# Tuning a minibinder against dihydroneopterin aldolase

The target is dihydroneopterin aldolase from Succinimonas.

Target sequence: MTADMKAETAAESRADLGLAAEPDAVIIRDLTLNCILGILPEERVNPQRVICSAELYTDLSRALTHDDIAETMNYARAAEIISAVAGAQKAGTAEYLTGRIIAALREEFGARLQGIQLEIRKPDILPGTTVAGVRVKRMFRGGND

Starting binder: MKEYYRMLAKIAFQVNQYINEIQEYAKDKEKKKEVIDEMFKVWEMIGEARDAIAEGKSEEEVKKMYEEVKKGFEEVSKMYEELLAESQ

Backbone model:
């Protein structure tokens, strides 16, 4: 029971770290966005339907044992931020829109956001039921970047 | 200024939800397009306000921009309600 007690507690809440455990996450799945996205002339003036899913990586170990909203991450606020960026950005590419959303979420949640997986799908871009999109995963370093 | 970012984001989310509902339930294609076009003007105003915050504009200027966003949001909310009432 030494100065490593906090490190052991963090390792215990992620008990599978040495076994490639997945981080805890707050999830937004299939948020439908209406935004200008793309470089084609018609895309610059006609909003298209875009489906956004996000996994916000954060330590939920205390939230699993304490019923306190301060121990979790506000997914409603995250959805609000995603909507604001998508509506305003008028991005040429899904990759750029993804980057702008990630930046805005990092600014809002700060160090509590340990990483993010974001998926932007354009379900109406190809004929039939074919869907195209991008998925980006980023894990953030604590204040040593 | 973080409070203004959050208030603008709430409006943006609600506008996005209005558009989702209009796309699914509204039957008048010409009116649907007209209302959605007005909603995008509110989003442009939100973007301008967000840019002003990022550029370090005064709280007084940001507050004025936010009040214009609120006014536009109230107008499109009424248009949304009228459009869906007509789609019964």
């Amino acid at each position: 029971m030494t100065a490593d007690m906090k490190a052991e507690t963090a390792a215990e809440s992620r008990a599978d770290l040495g076994l490639a455990a997945e981080p805890d996450a707050v999830i937004i799945r299939d948020l439908t966005l209406n935004c200008i996205l793309g470089i084609l002339p018609e895309e610059r003036v006609n909003p298209q339907r875009v489906i956004c899913s996000a996994e916000l990586y954060t330590d939920l170990s205390r939230a699993l044992t304490h019923d306190d909203i301060a121990e979790t991450m506000n997914y409603a606020r995250a959805a609000e931020i995603i909507s604001a960026v998508a509506g305003a950005q008028k991005a040429g590419t899904a990759e750029y829109l993804t980057g702008r959303i990630i930046a805005a979420l990092r600014e809002e949640f700060g160090a509590r956001l340990q990483g993010i997986q974001l998926e932007i799908r354009k379900p109406d871009i190809l004929p039939g039921t074919t869907v195209a999109g991008v998925r980006v995963k980023r894990m953030f370093r604590g204040g040593n970047d | 200024m973080k409070e203004y970012y959050r208030m603008l984001a709430k409006i943006a989310f609600q506008v996005n939800q209005y558009i989702n509902e209009i796309q699914e339930y509204a039957k008048d294609k010409e009116k649907k397009k007209e209302v959605i076009d007005e909603m995008f003007k509110v989003w442009e105003m939100i973007g301008e306000a967000r840019d002003a915050i990022a550029e370090g504009k005064s709280e007084e200027e940001v507050k004025k921009m936010y009040e214009e966003v609120k006014k536009g949001f109230e107008e499109v909310s009424k248009m949304y309600e009228e459009l869906l009432a007509e789609s019964q």

Every structure and every effect on binding here is a computed prediction, not a measurement.

## 1. K2F, A9M and F40L

In the binder's first helix, K2 hydrogen-bonds to the backbone of target E108, and A9 rests against target E80 and I81. In its second, F40 meets target C35 and P47. Do K2F, A9M and F40L weaken binding?

Prediction: Yes, weaker. F2 lets go of E108, M9 shifts to target A84, and L40 keeps only P47. New contacts form around that proline, but binder N16 loses a hydrogen bond to target N34. Any of the substitutions could be responsible.

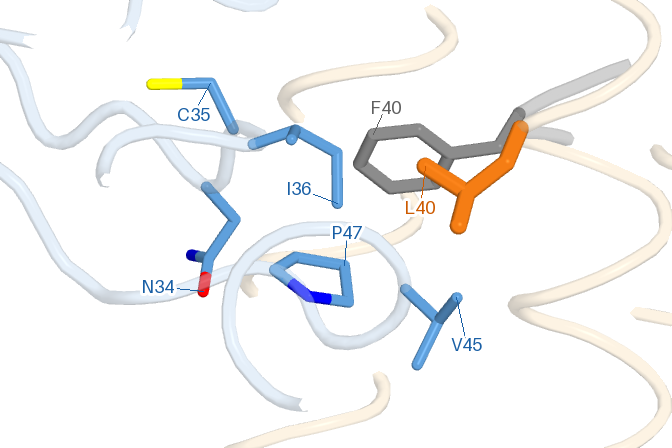
F40L near target C35 and P47, with the old side chain gray, the new one orange and target residues blue. The close-ups each come from a single predicted structure, whose polar contacts are dashed; the discussion ignores those that don't recur across predictions.

## 2. K2M and K10E

Binder K2 touches target E108, while K10 forms a salt bridge with target E80. Do K2M and K10E favor or disfavor binding?

Prediction: They strongly disfavor it. M2 has no lasting contact, and E10 puts a negative charge beside E80. Repulsion plausibly contributes, though its share is unknown.

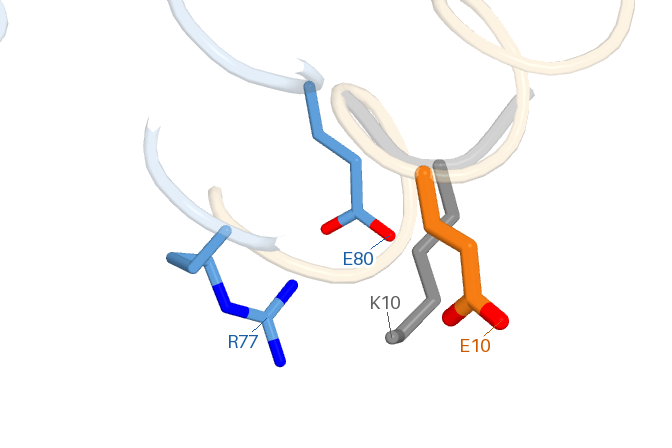
K10E with target R77 and E80.

## 3. R6L

Binder R6 lies against the like-charged target R77 and forms a salt bridge with target E108. Is R6L better, worse or the same?

Prediction: Much worse. Leucine still touches R77, but the bridge disappears and binder K2 also loses E108. A polar link to that glutamate seems to matter more than relieving repulsion.

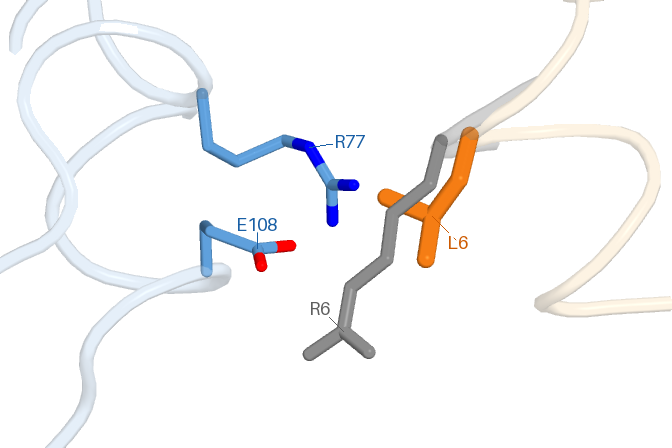
R6L with target R77 and E108.

## 4. A9L, F13A and E44D

Binder A9 and F13 cover a target helix around A79, E80, I81 and S83, and binder E44 pairs with target K90. Would A9L, F13A and E44D be worth ordering?

Prediction: No, binding drops sharply, and the binder cannot be reliably placed. Crowding at position 9 or losing the aromatic ring could explain it.

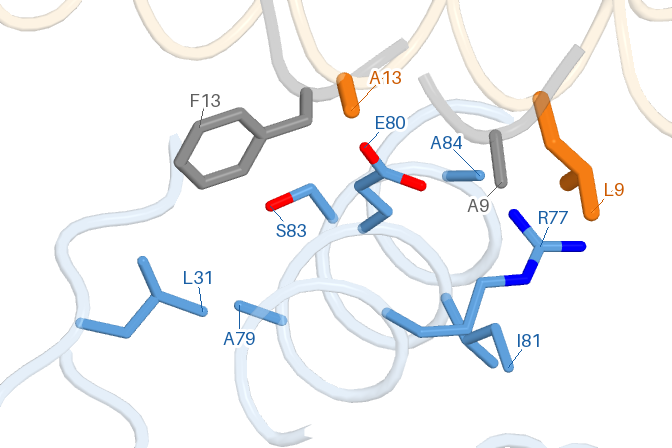
F13A and A9L near target A79, E80, I81 and S83.

## 5. A9K, Q23N and G47M

Binder A9 sits against target E80 and I81, while Q23 and G47 only graze target N34 and A88, respectively. Does the A9K, Q23N and G47M mutant bind more tightly?

Prediction: No, far less tightly. No dependable complex emerges. Lysine may be too long for alanine's space, but the other substitutions cloud the cause.

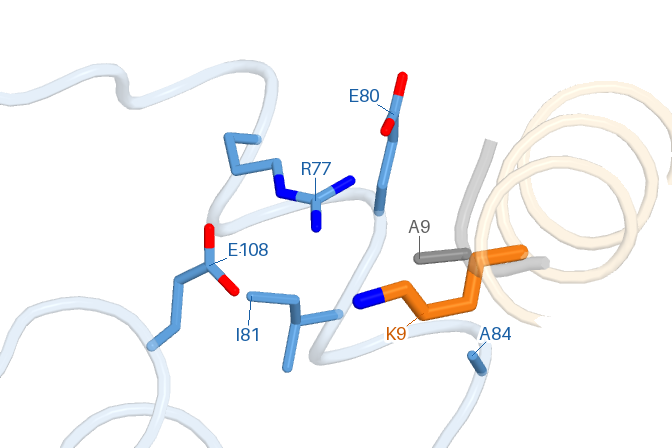
A9K near target E80, I81 and A84.

## 6. A12K

Binder A12 faces target A84, alanine against alanine. Does A12K make a weaker binder?

Prediction: Yes, much weaker, with no settled binding position. The helices probably approach too closely here to admit a long, charged side chain.

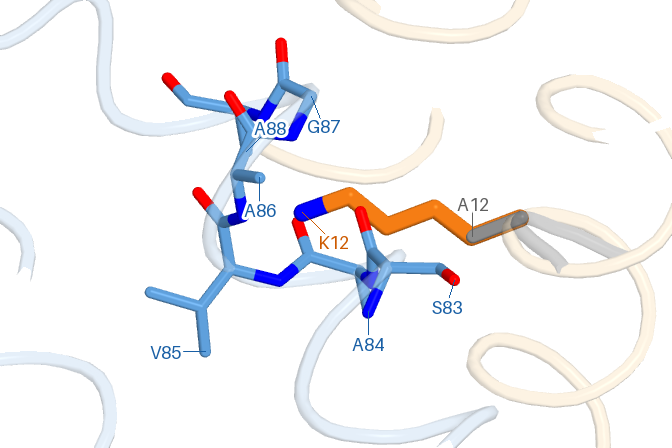
A12K laid onto the earlier design's pose, near target S83, A84 and A88.

## 7. A9V, K10N and G47L

Binder A9 and K10 both meet target E80, and G47 skims target A88. Do A9V, K10N and G47L help or hinder binding?

Prediction: They hinder it greatly, leaving the binder's placement uncertain. Asparagine cannot form a salt bridge, and valine and leucine add bulk, so several causes are possible.

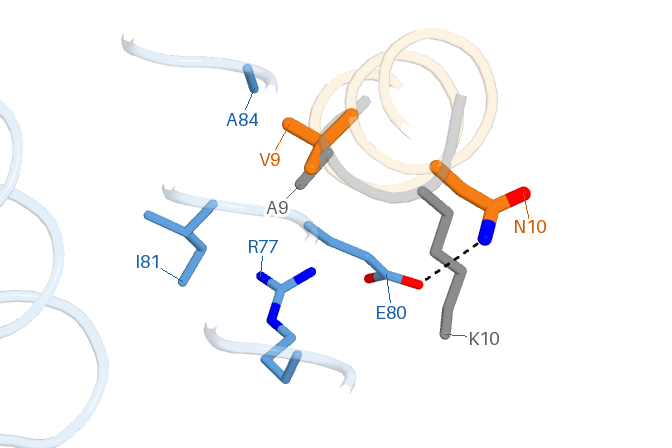
A9V and K10N near target E80 and I81.

## 8. R50M

R50, in the binder's second helix, only brushes target A84 and V85. How does R50M compare with the starting design?

Prediction: Better. M50 settles against A84, and binder Y5 gains contact with target I81. A flexible, nonpolar side chain likely suits this hydrophobic patch better than a charged one. This mutant becomes the best design so far.

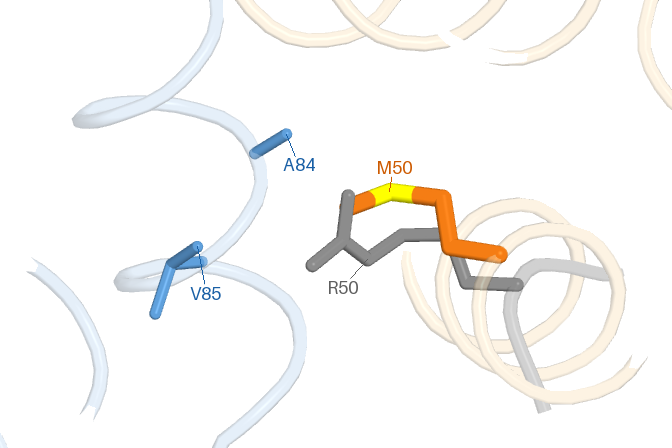
R50M with target A84 and V85.

## 9. A9Y

Binder A9 still nestles against target E80 and I81. Would A9Y be a better order than the best design so far?

Prediction: No, binding drops. Tyrosine keeps both neighbors and reaches target A84, but binder Y5, K10 and M50 lose their packing against those same residues. The ring appears to displace useful contacts, consistent with the poor showing of every mutant that enlarges position 9.

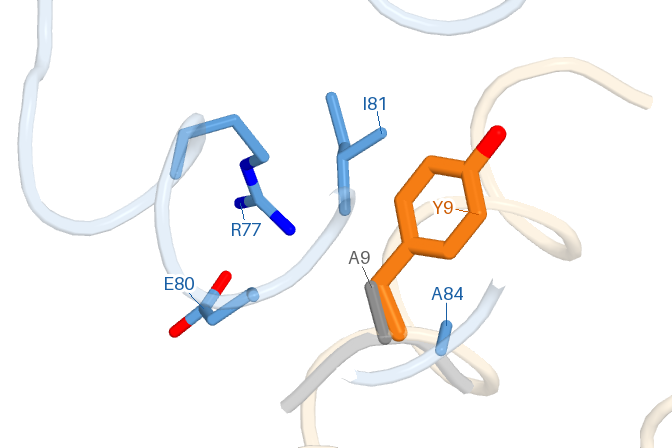
A9Y with target E80, I81 and A84.

## 10. F13L and N16L

Binder F13 covers target A79, E80 and S83. Binder N16 hydrogen-bonds to a target strand, through the backbone of T32 and N34 and the N34 side chain. Do F13L and N16L tighten binding?

Prediction: No, they loosen it greatly, and no credible arrangement is found. Leucine cannot replace asparagine's hydrogen bonds, a likely cost, although F13L may contribute too.

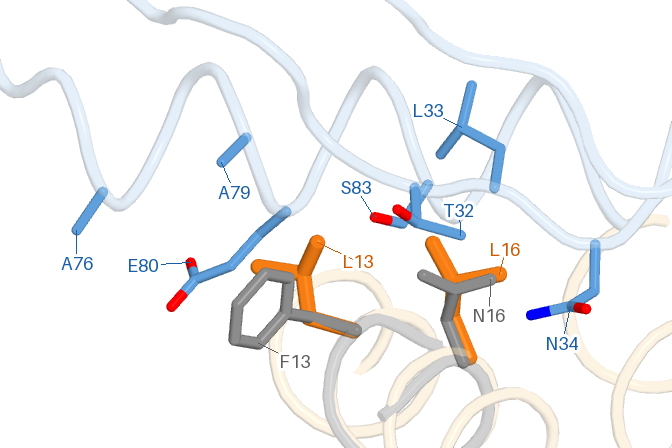
N16L and F13L laid onto the earlier design's pose, near target T32, N34, E80 and S83.

## 11. N16K

Besides bonding to target T32 and N34, binder N16 leans on target L33. Does N16K alone weaken binding?

Prediction: Yes, severely, and the binder has no reliable placement. Asparagine's short amide both donates and accepts hydrogen bonds, whereas lysine is longer and only donates. The strand probably needs that amide geometry, which leucine also lacks.

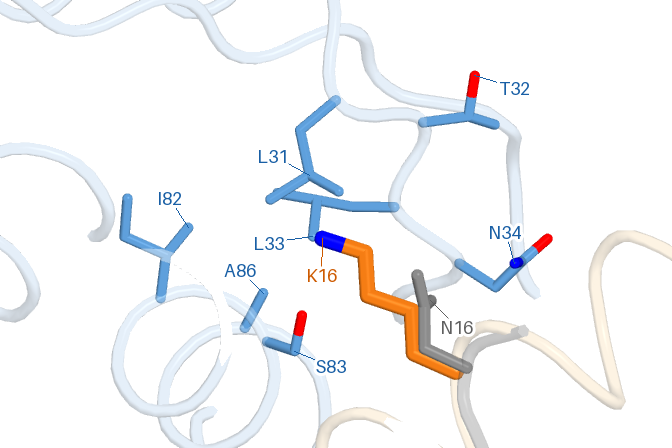
N16K laid onto the earlier design's pose, near target T32, L33 and N34.

## 12. A12Q, F13V and I19V

Binder A12 touches target A84, F13 spans target A79, E80 and S83, and I19 rests on target N34. Are A12Q, F13V and I19V favorable or unfavorable?

Prediction: Very unfavorable, with no trustworthy complex. Glutamine may crowd position 12 as lysine seems to, while both valines offer less packing surface.

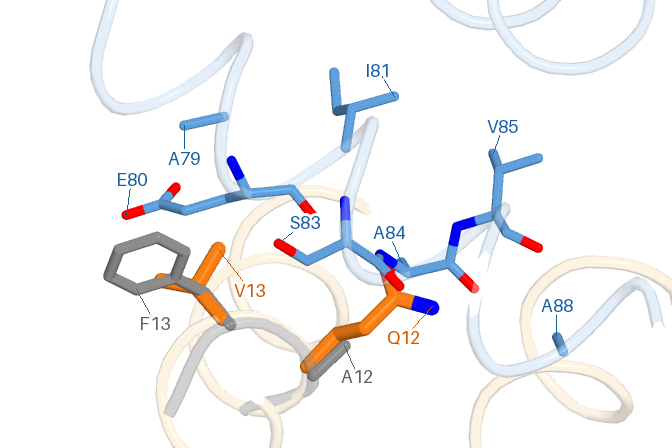
A12Q and F13V laid onto the earlier design's pose, near target E80, S83 and A84.

## 13. R6K and I19H

Binder R6 touches target R77 and pairs with target E108, while I19 lies against target N34. Is the R6K and I19H mutant better, worse or the same?

Prediction: Far worse, and its position on the target is unresolved. Keeping a positive charge at position 6 does not protect this mutant, though the fault could lie with the histidine at 19.

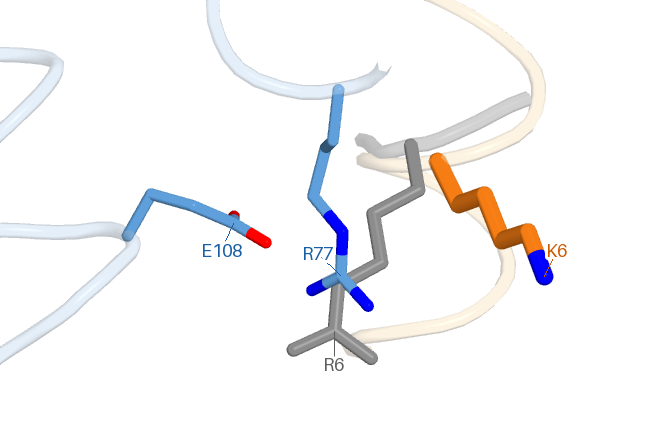
R6K with target R77 and E108.

## 14. Y5M and Q17H

Binder Y5 lies against target I81, and Q17 makes glancing contact with target L31. Is the Y5M and Q17H mutant one to order?

Prediction: No, binding falls. Neither new residue holds a lasting contact. Losing the ring against I81 is the more obvious cost, but it is not tested separately.

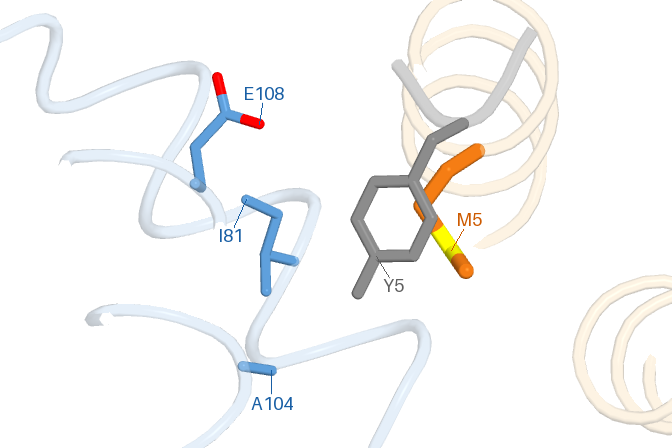
Y5M near target I81, A104 and E108.

## 15. F13L

Binder F13 spreads its ring across target A79, E80 and S83. Does F13L alone bind more tightly?

Prediction: No, less tightly. Leucine touches the same residues, so the contacts do not explain the drop. A broad, flat ring may simply fit better, in keeping with the alanine and valine mutants. The milder loss also suggests that N16L adds to the damage in mutant 10.

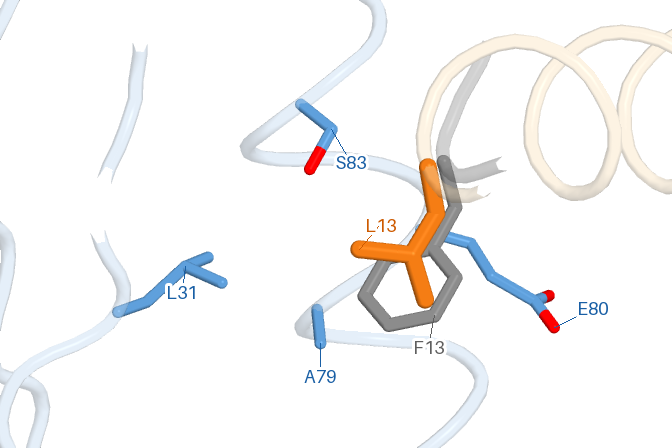
F13L with target A79, E80 and S83.

## 16. R6H, E44D and F73Y

Binder R6 sits by target R77 and bridges to target E108, and E44 pairs with target K90. F73, in the third helix, has no regular target contact. Do R6H, E44D and F73Y weaken binding?

Prediction: No, they strengthen it. H6 hydrogen-bonds to both R77 and E108, D44 keeps the K90 bridge, and Y73 stays off the interface. Binder K10 loses its bridge to target E80. Histidine, often neutral and able to donate and accept, plausibly suits its oppositely charged neighbors, though the credit cannot be divided. All three substitutions carry forward.

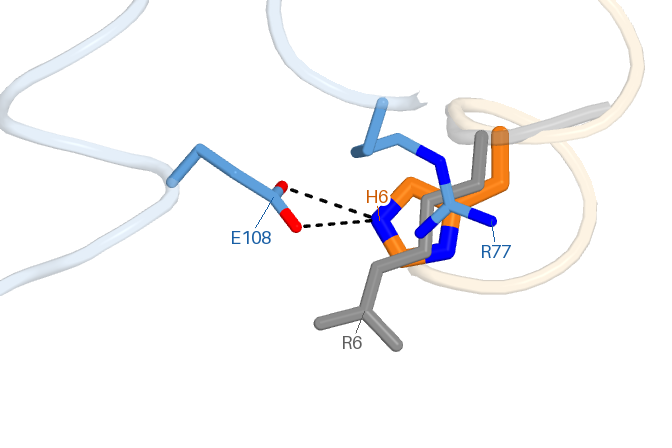
R6H with target R77 and E108.

## 17. K2M and H6N

Binder K2 now only grazes target E108, while H6 bonds to both it and target R77. Do K2M and H6N favor binding or work against it?

Prediction: They work strongly against it, even though binder K10 regains its salt bridge. M2 stays marginal, and N6 keeps R77 but misses E108. The echo of R6L suggests that reaching E108 matters, although K2M may share the blame.

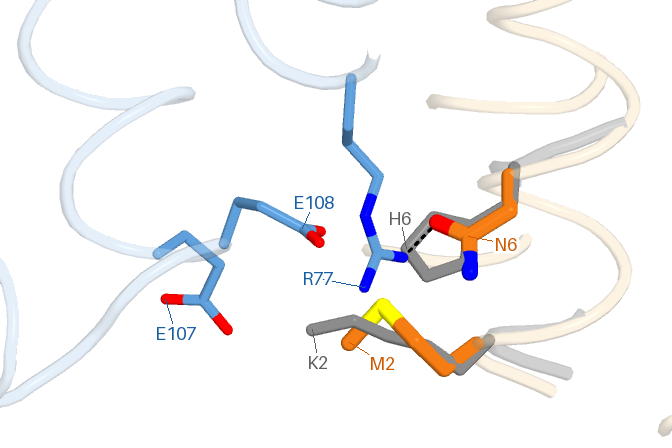
H6N and K2M with target R77, E107 and E108.

## 18. Y25K and W43F

Binder Y25 has no lasting target contact, while W43 lies against target N34 and G87. Do Y25K and W43F leave binding better, worse or unchanged?

Prediction: Better. F43 keeps only G87, K25 stays clear of the target, and binder K33 gains a hydrogen bond to the backbone of target V45. The smaller ring may let the second helix settle, but neither substitution is tested alone. Both join the best design so far.

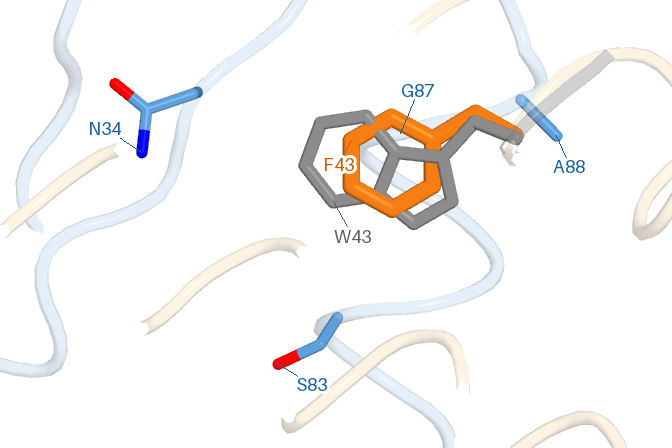
W43F with target N34 and G87.

## 19. K2R and K33E

Binder K2 now forms a salt bridge with target E108, and K33 bonds to the backbone of target V45. Would K2R and K33E be a better or worse order?

Prediction: Neither, binding is about the same. R2 preserves the bridge, while E33 loses its contact. That backbone bond may be dispensable, unless arginine offsets its loss. Neither substitution is kept.

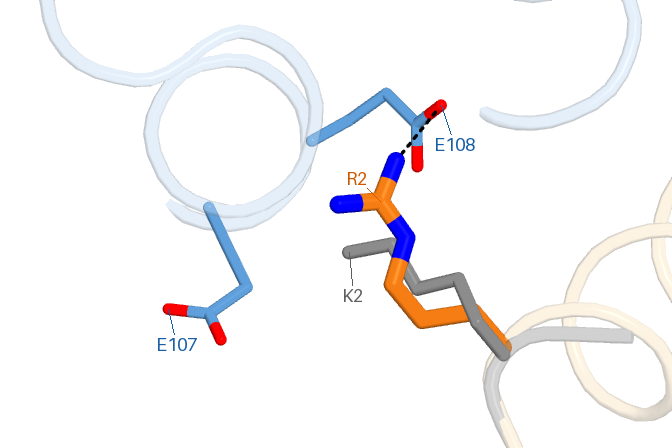
K2R with target E107 and E108.

## The final design

Mutant 18 is the best overall, carrying R6H, Y25K, W43F, E44D, R50M and F73Y. It is predicted to bind far better than the starting design, with a confidently modelled interface.

Final binder: MKEYYHMLAKIAFQVNQYINEIQEKAKDKEKKKEVIDEMFKVFDMIGEAMDAIAEGKSEEEVKKMYEEVKKGYEEVSKMYEELLAESQ

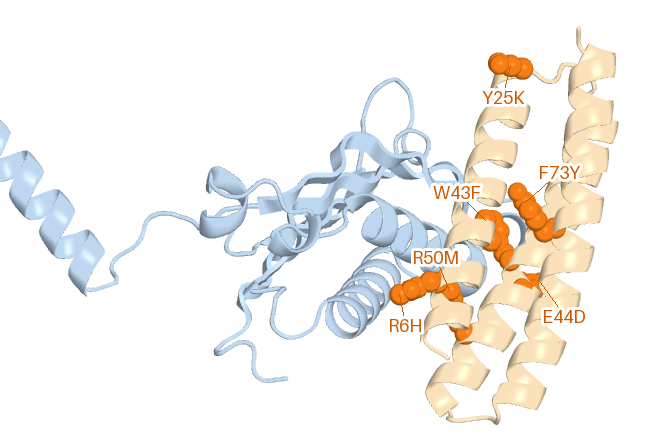
The final complex, with the target pale blue, the binder pale orange and side chains that differ from the start as orange spheres.

## What this target wants

The predictions favor a first helix that fits closely against the target's helices and hydrogen-bonds to the neighboring strand. That means alanine at binder positions 9 and 12, phenylalanine at 13 over target E80 and S83, and asparagine at 16 for target T32 and N34. Binder I19 and N20 also meet that strand, and Y5 covers target I81, though none is tested alone.

Near target R77 and E108, the favored design has histidine at binder position 6, bonding to both, and a positive residue at 2. On the second helix, it has nonpolar methionine at 50 against target A84, phenylalanines at 40 and 43 near target P47 and G87, and an acidic residue at 44 for target K90. Among these choices, only methionine's benefit is isolated.

The predictions argue against enlarging binder positions 9 or 12, shrinking 13, replacing the amide at 16, or losing the polar link from 6 to target E108. More tentatively, they disfavor a negative charge at 10, facing target E80.